The target is a TonB C-terminal domain-containing protein from Chitinophagaceae.

Target sequence (possibly one domain of the protein): MKTFLLSILLLGCLSQVSAQNLSVPAEFPGGENAWSHYLDTSFNRQLIISQSTKKDIERFGRTQRVQYSFGIMQDGSIGIITIEGQVSQSIRNEINRVLRTAPKWTPATVNGSPVVYRKKQVSIFTLE

Starting nanobody, numbered sequentially along the chain: EVQLVESGGGLVQAGGSLRLSCVASGITLGDYNMAWYRQPPGNERDWVATIFGGYTVYADSVKGRFTVSRDNAKNTLYLQMNSLEPEDTATYYCWDVRNDIWGQGTLVTVSS

All structures here are models, and each gain, loss or tie in binding is calculated rather than measured.

Q: What does p.Phe52Met do in the binder's CDR2?

A: Predicted binding is sharply reduced. In the starting design, the first parent sequence, Phe52 lies against target Phe28, Ala34, His37 and Tyr38, and with methionine no reliable complex emerges. Methionine is hydrophobic too, but thin and flexible, so this largely aromatic patch probably needs the broad face of a ring.

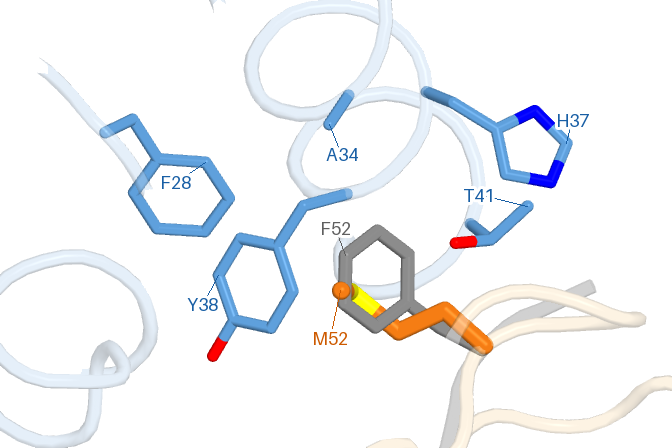
p.Phe52Met superposed on the parent pose near target Phe28, Ala34, His37 and Tyr38, with the old side chain gray, the new one orange and target residues blue. In every panel, a dashed line is a polar contact in that particular model; the text goes by what most predictions agree on, which may be fewer bonds.

Q: How does p.Arg98Tyr, in CDR3, compare with the parent sequence?

A: It ranks far worse. Binder Arg98 rests against target Phe43 and Asn44 and makes a backbone hydrogen bond with target Arg97, whereas the variant cannot be placed with confidence. A rigid ring may be unable to follow the path of arginine's flexible chain along this target loop.

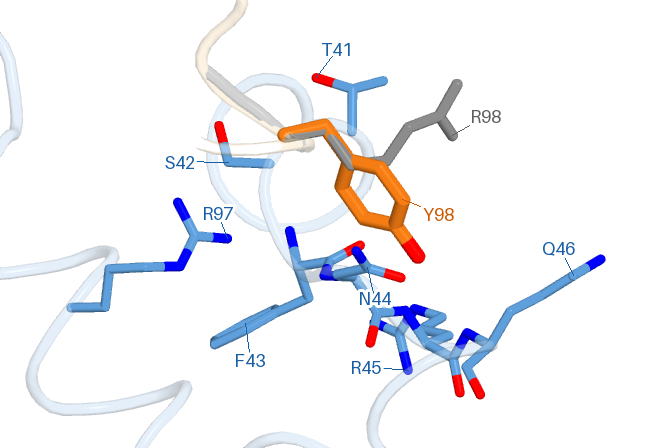
p.Arg98Tyr superposed on the parent pose, with target Phe43, Asn44 and Arg97.

Q: What follows from p.Asn33Gln in the binder's CDR1?

A: The calculation disfavors it. Binder Asn33 hydrogen-bonds to target Thr41 and Ser42 and packs against Thr41. Glutamine keeps a bond to Ser42 and leans on Tyr38 and Ser42, but bonds to Thr41 backbone to backbone.

Elsewhere, binder Tyr32 gains contact with target Thr41 and binder Val97 with Thr101, while binder Trp47 leaves target Lys104 and binder Asp100 leaves target Arg97. The longer amide may shift the binder slightly, though these trades do not clearly explain the loss.

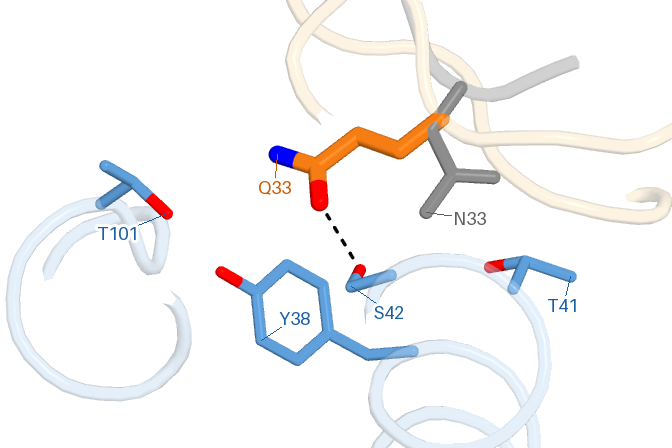
p.Asn33Gln beside target Tyr38, Thr41, Ser42 and Thr101.

Q: What is the effect of p.Arg98Thr in CDR3?

A: It is predicted to be strongly deleterious, and the model finds no dependable docking. Threonine is short and branches close to the backbone, so it probably cannot cover target Phe43 and Asn44 as arginine does. It also lacks the positive charge.

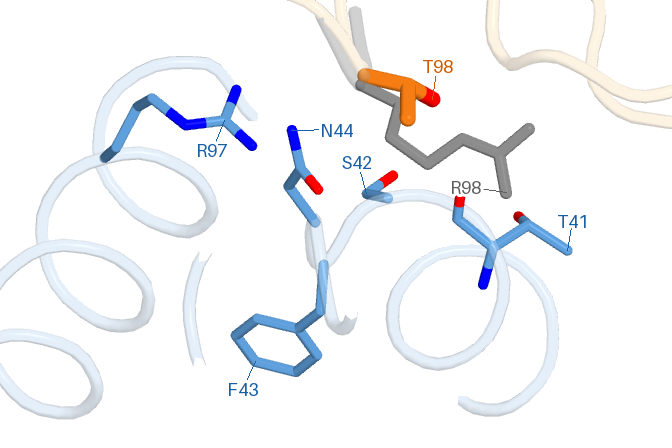
p.Arg98Thr overlaid on the parent pose, near target Phe43, Asn44 and Arg97.

Q: How does p.Gly53Tyr fare in CDR2?

A: Predicted binding is essentially unchanged, so the parent sequence stays. Binder Gly53 only grazes target His37, while tyrosine packs against it, and binder Trp47 loses contact with target Lys104. There appears to be room for a ring, but the added contact brings no net gain.

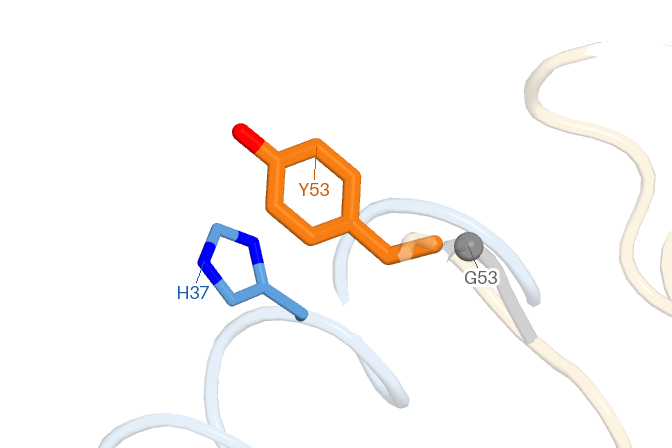
p.Gly53Tyr next to target His37.

Q: And p.Arg98Ser, in CDR3?

A: This variant is heavily disfavored by the calculation, and its position on the target is uncertain. Serine is polar and unbranched but offers little surface to replace arginine's packing on target Phe43 and Asn44. That suggests threonine's branching was not the only difficulty.

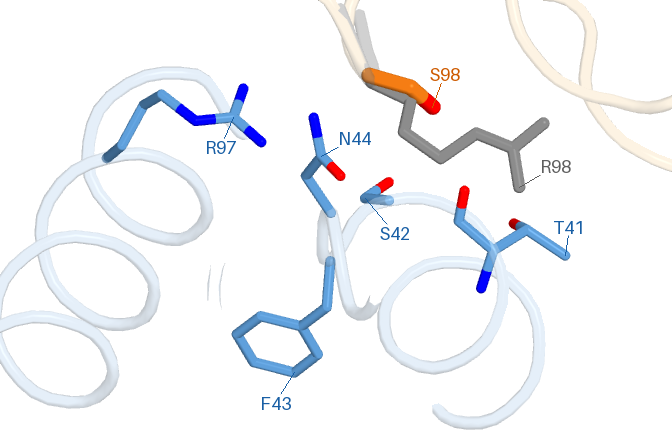
p.Arg98Ser placed on the parent pose, with target Phe43, Asn44 and Arg97.

Q: What happens with p.Tyr55Asn in CDR2?

A: It ranks much worse. Binder Tyr55 covers Ala34 and His37 on a target helix, and the asparagine variant yields no trustworthy arrangement. A small amide keeps some polarity but probably cannot replace a flat ring lying along the helix.

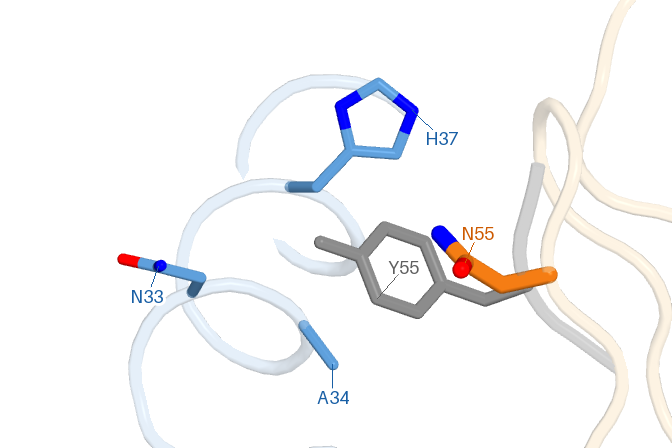
p.Tyr55Asn overlaid on the parent pose, beside target Asn33, Ala34 and His37.

Q: Where does the CDR3 mutation p.Arg98Leu rank?

A: Far below the parent sequence, with no convincing complex. Leucine could in principle suit target Phe43, but it is shorter than arginine and has no polar tip. Since aromatic, small polar and aliphatic replacements all fare badly, arginine's length, charge or both seem to matter. Its contacts show no salt bridge, so the role of charge is unsettled.

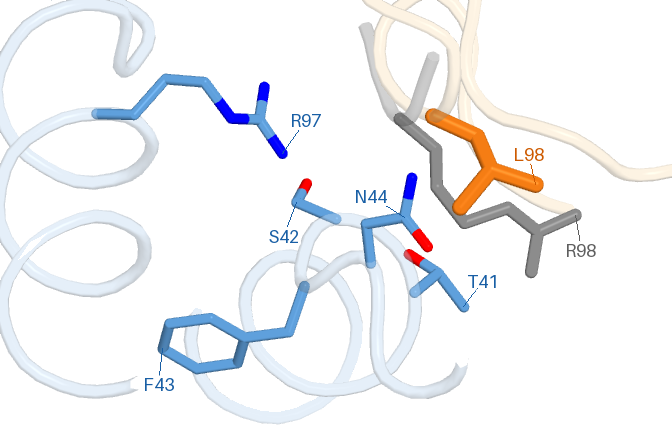
p.Arg98Leu superposed on the parent pose, near target Phe43, Asn44 and Arg97.

Q: What do p.Phe52Trp in CDR2 and p.Asn99Ser in CDR3 do together?

A: Predicted binding is improved, and this variant becomes the parent sequence. Binder Trp52 keeps phenylalanine's contacts with target Phe28, Ala34, His37 and Tyr38 and adds a hydrogen bond to the Ala34 backbone, which its indole NH makes possible. Binder Ser99, like the asparagine before it, hardly reaches target Asn44.

Binder Asn33 gains packing on target Tyr38 but loses a hydrogen bond to Thr41, and binder Trp47 parts from target Lys104. This variant alone cannot divide the credit between the mutations.

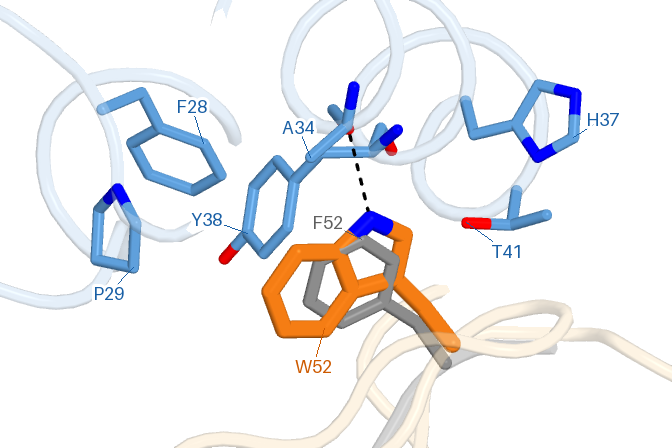
p.Phe52Trp among target Phe28, Pro29, Ala34, His37, Tyr38 and Thr41.

Q: What comes of p.Tyr55Val in CDR2?

A: The mutation is predicted to be highly deleterious, leaving the binding mode unresolved. Valine is hydrophobic but compact, and probably cannot span target Ala34 and His37 as tyrosine does. Together with the asparagine result, this points to a need for size and shape beyond simple polarity or greasiness.

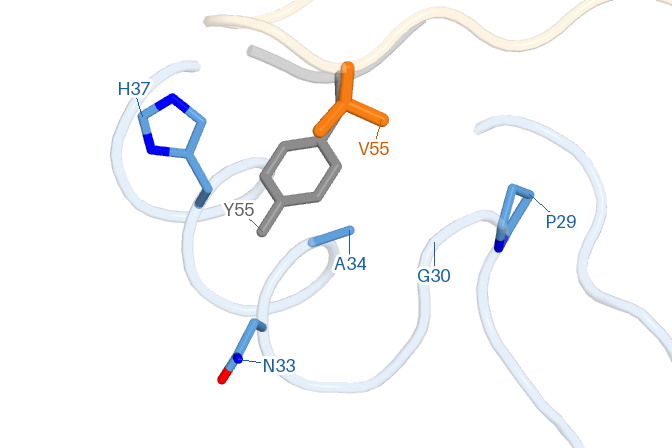
p.Tyr55Val near target Asn33, Ala34 and His37.

Q: How does p.Tyr55Phe, at the same position, turn out?

A: It ranks worse, though less drastically than valine. Phenylalanine retains the packing on target Ala34 and His37 and also touches target Asn33, so the ring appears sufficient to hold the pose. Tyrosine's hydroxyl makes no identified hydrogen bond to the target, and the contacts do not explain why removing it is costly.

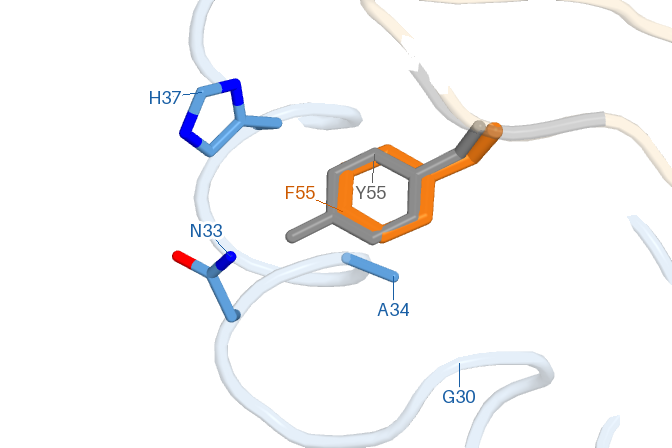
p.Tyr55Phe beside target Gly30, Asn33, Ala34 and His37.

Q: What does p.Ser99Asn, restoring the original CDR3 residue, do?

A: It is favored by the calculation and is carried forward. Binder Ser99 only brushes target Asn44, whereas asparagine now hydrogen-bonds to it, plausibly thanks to its longer reach. Binder Asn33 gains packing on target Ser42, and binder Arg98 on Phe43. Binder Val97 leaves target Ser42, Asp100 leaves target Arg97, and Arg98 loses a backbone hydrogen bond to Asn44.

The new parent sequence differs from the start only by p.Phe52Trp, which isolates tryptophan as the source of the earlier predicted gain.

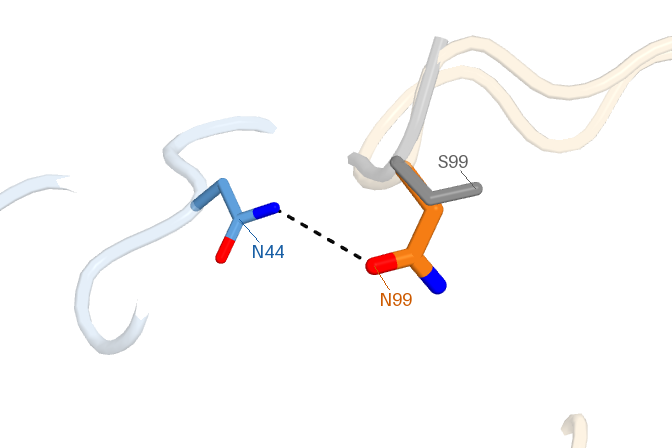
p.Ser99Asn next to target Asn44.

Q: What is the result of p.Asn33Trp in CDR1?

A: Predicted binding is greatly reduced. In the parent sequence, binder Asn33 nestles against target Tyr38, Thr41 and Ser42, hydrogen-bonding to Tyr38 and Ser42 and, backbone to backbone, to Thr41. With tryptophan, no credible pose is found. As glutamine is also disfavored, this snug polar site probably has little room for anything larger than asparagine.

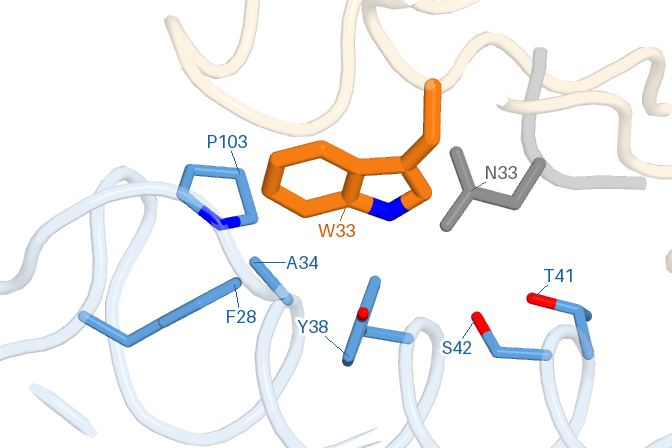
p.Asn33Trp with target Tyr38, Thr41, Ser42 and nearby residues.

Q: How does the calculation treat p.Asp31Gly in CDR1?

A: It disfavors the variant. Binder Asp31 only skims target Thr41, and glycine has no lasting contact with the target. Binder Asn33 loses its packing on target Tyr38, while binder Arg98 regains a backbone hydrogen bond to target Asn44. So little direct contact is lost that the cost may be indirect, with glycine loosening the loop that positions Asn33.

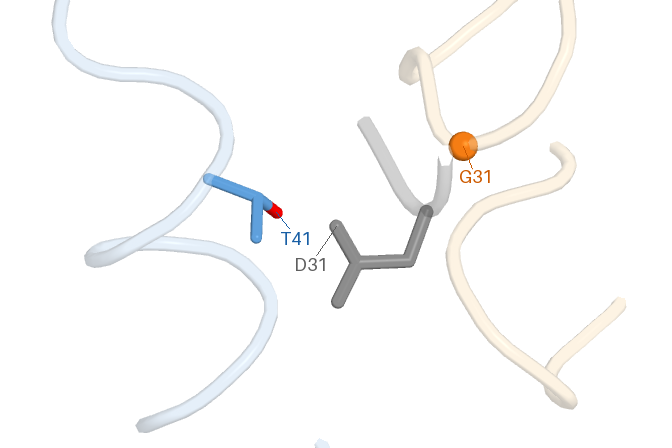
p.Asp31Gly near target Thr41.

Q: What about p.Tyr32Lys in CDR1 combined with p.Tyr55His in CDR2?

A: The pair ranks far worse, and no well-defined complex results. In the parent sequence, binder Tyr32 leans on target Thr41, and binder Tyr55 on target Asn33, Ala34 and His37. Lysine swaps a ring for a flexible charged chain, and histidine offers a smaller, more polar ring. The other results at position 55 make histidine a suspect, but either mutation or both could be responsible.

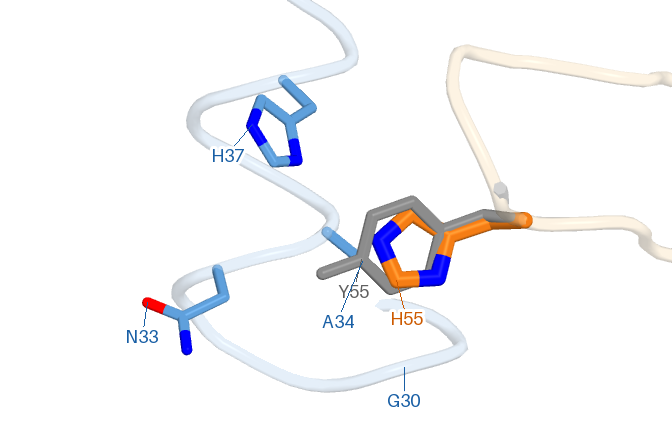
p.Tyr55His superposed on the parent pose, beside target Gly30, Asn33, Ala34 and His37.

Q: What does p.Gly53Phe do in CDR2?

A: It is predicted to be beneficial and is kept. Binder Gly53 makes only glancing contact with target Thr41 in this parent sequence, whereas phenylalanine packs against target His37, probably helping binder Trp52 and Tyr55 enclose it.

Tyrosine reached the same histidine with a neutral result, but was tested beside binder Phe52 instead of Trp52. The difference could lie in the hydroxyl or in that neighbor, and the contacts do not say which.

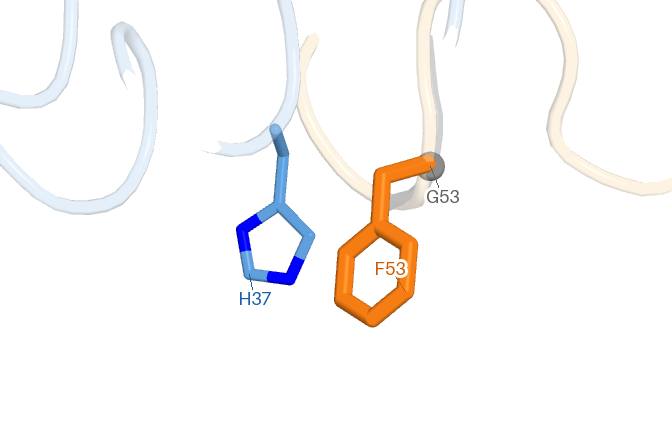
p.Gly53Phe next to target His37.

Q: Which design ranks best overall?

A: The one carrying p.Phe52Trp and p.Gly53Phe. It ranks far better than the starting nanobody, and its interface is predicted with confidence.

Final sequence: EVQLVESGGGLVQAGGSLRLSCVASGITLGDYNMAWYRQPPGNERDWVATIWFGYTVYADSVKGRFTVSRDNAKNTLYLQMNSLEPEDTATYYCWDVRNDIWGQGTLVTVSS

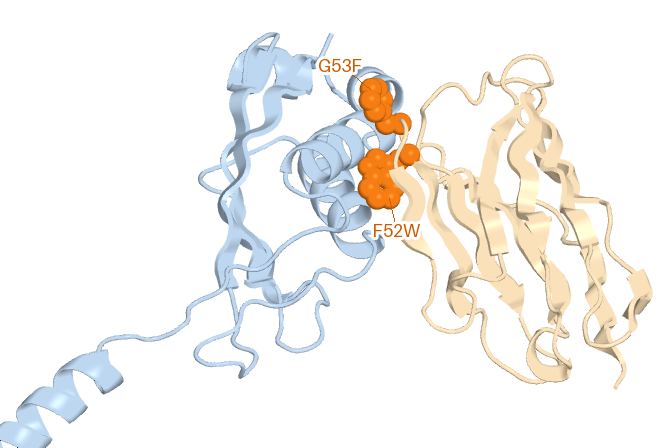
The whole final complex, with the target pale blue, the binder pale orange and the side chains that differ from the start as orange spheres.

Q: What does this target want from a binder?

A: The predictions favor aromatic CDR2 side chains around the target helix bearing Ala34, His37 and Tyr38. Tryptophan does best at binder position 52, combining broad packing with a hydrogen bond to the target backbone. Phenylalanine at 53 and tyrosine at 55 complete the cover over target His37.

Around target Thr41 to Asn44, the models prefer precisely sized polar residues: asparagine at binder position 33, arginine at 98 and asparagine at 99. Binder Thr50 and Val57 on target Pro103, and binder Trp95 and Val97 on target Thr101, add packing, though none of these was varied.

The calculations argue against losing the ring at binder position 52 or 55, removing the Tyr55 hydroxyl, enlarging Asn33, replacing Arg98, shortening Asn99 to serine or putting glycine at 31.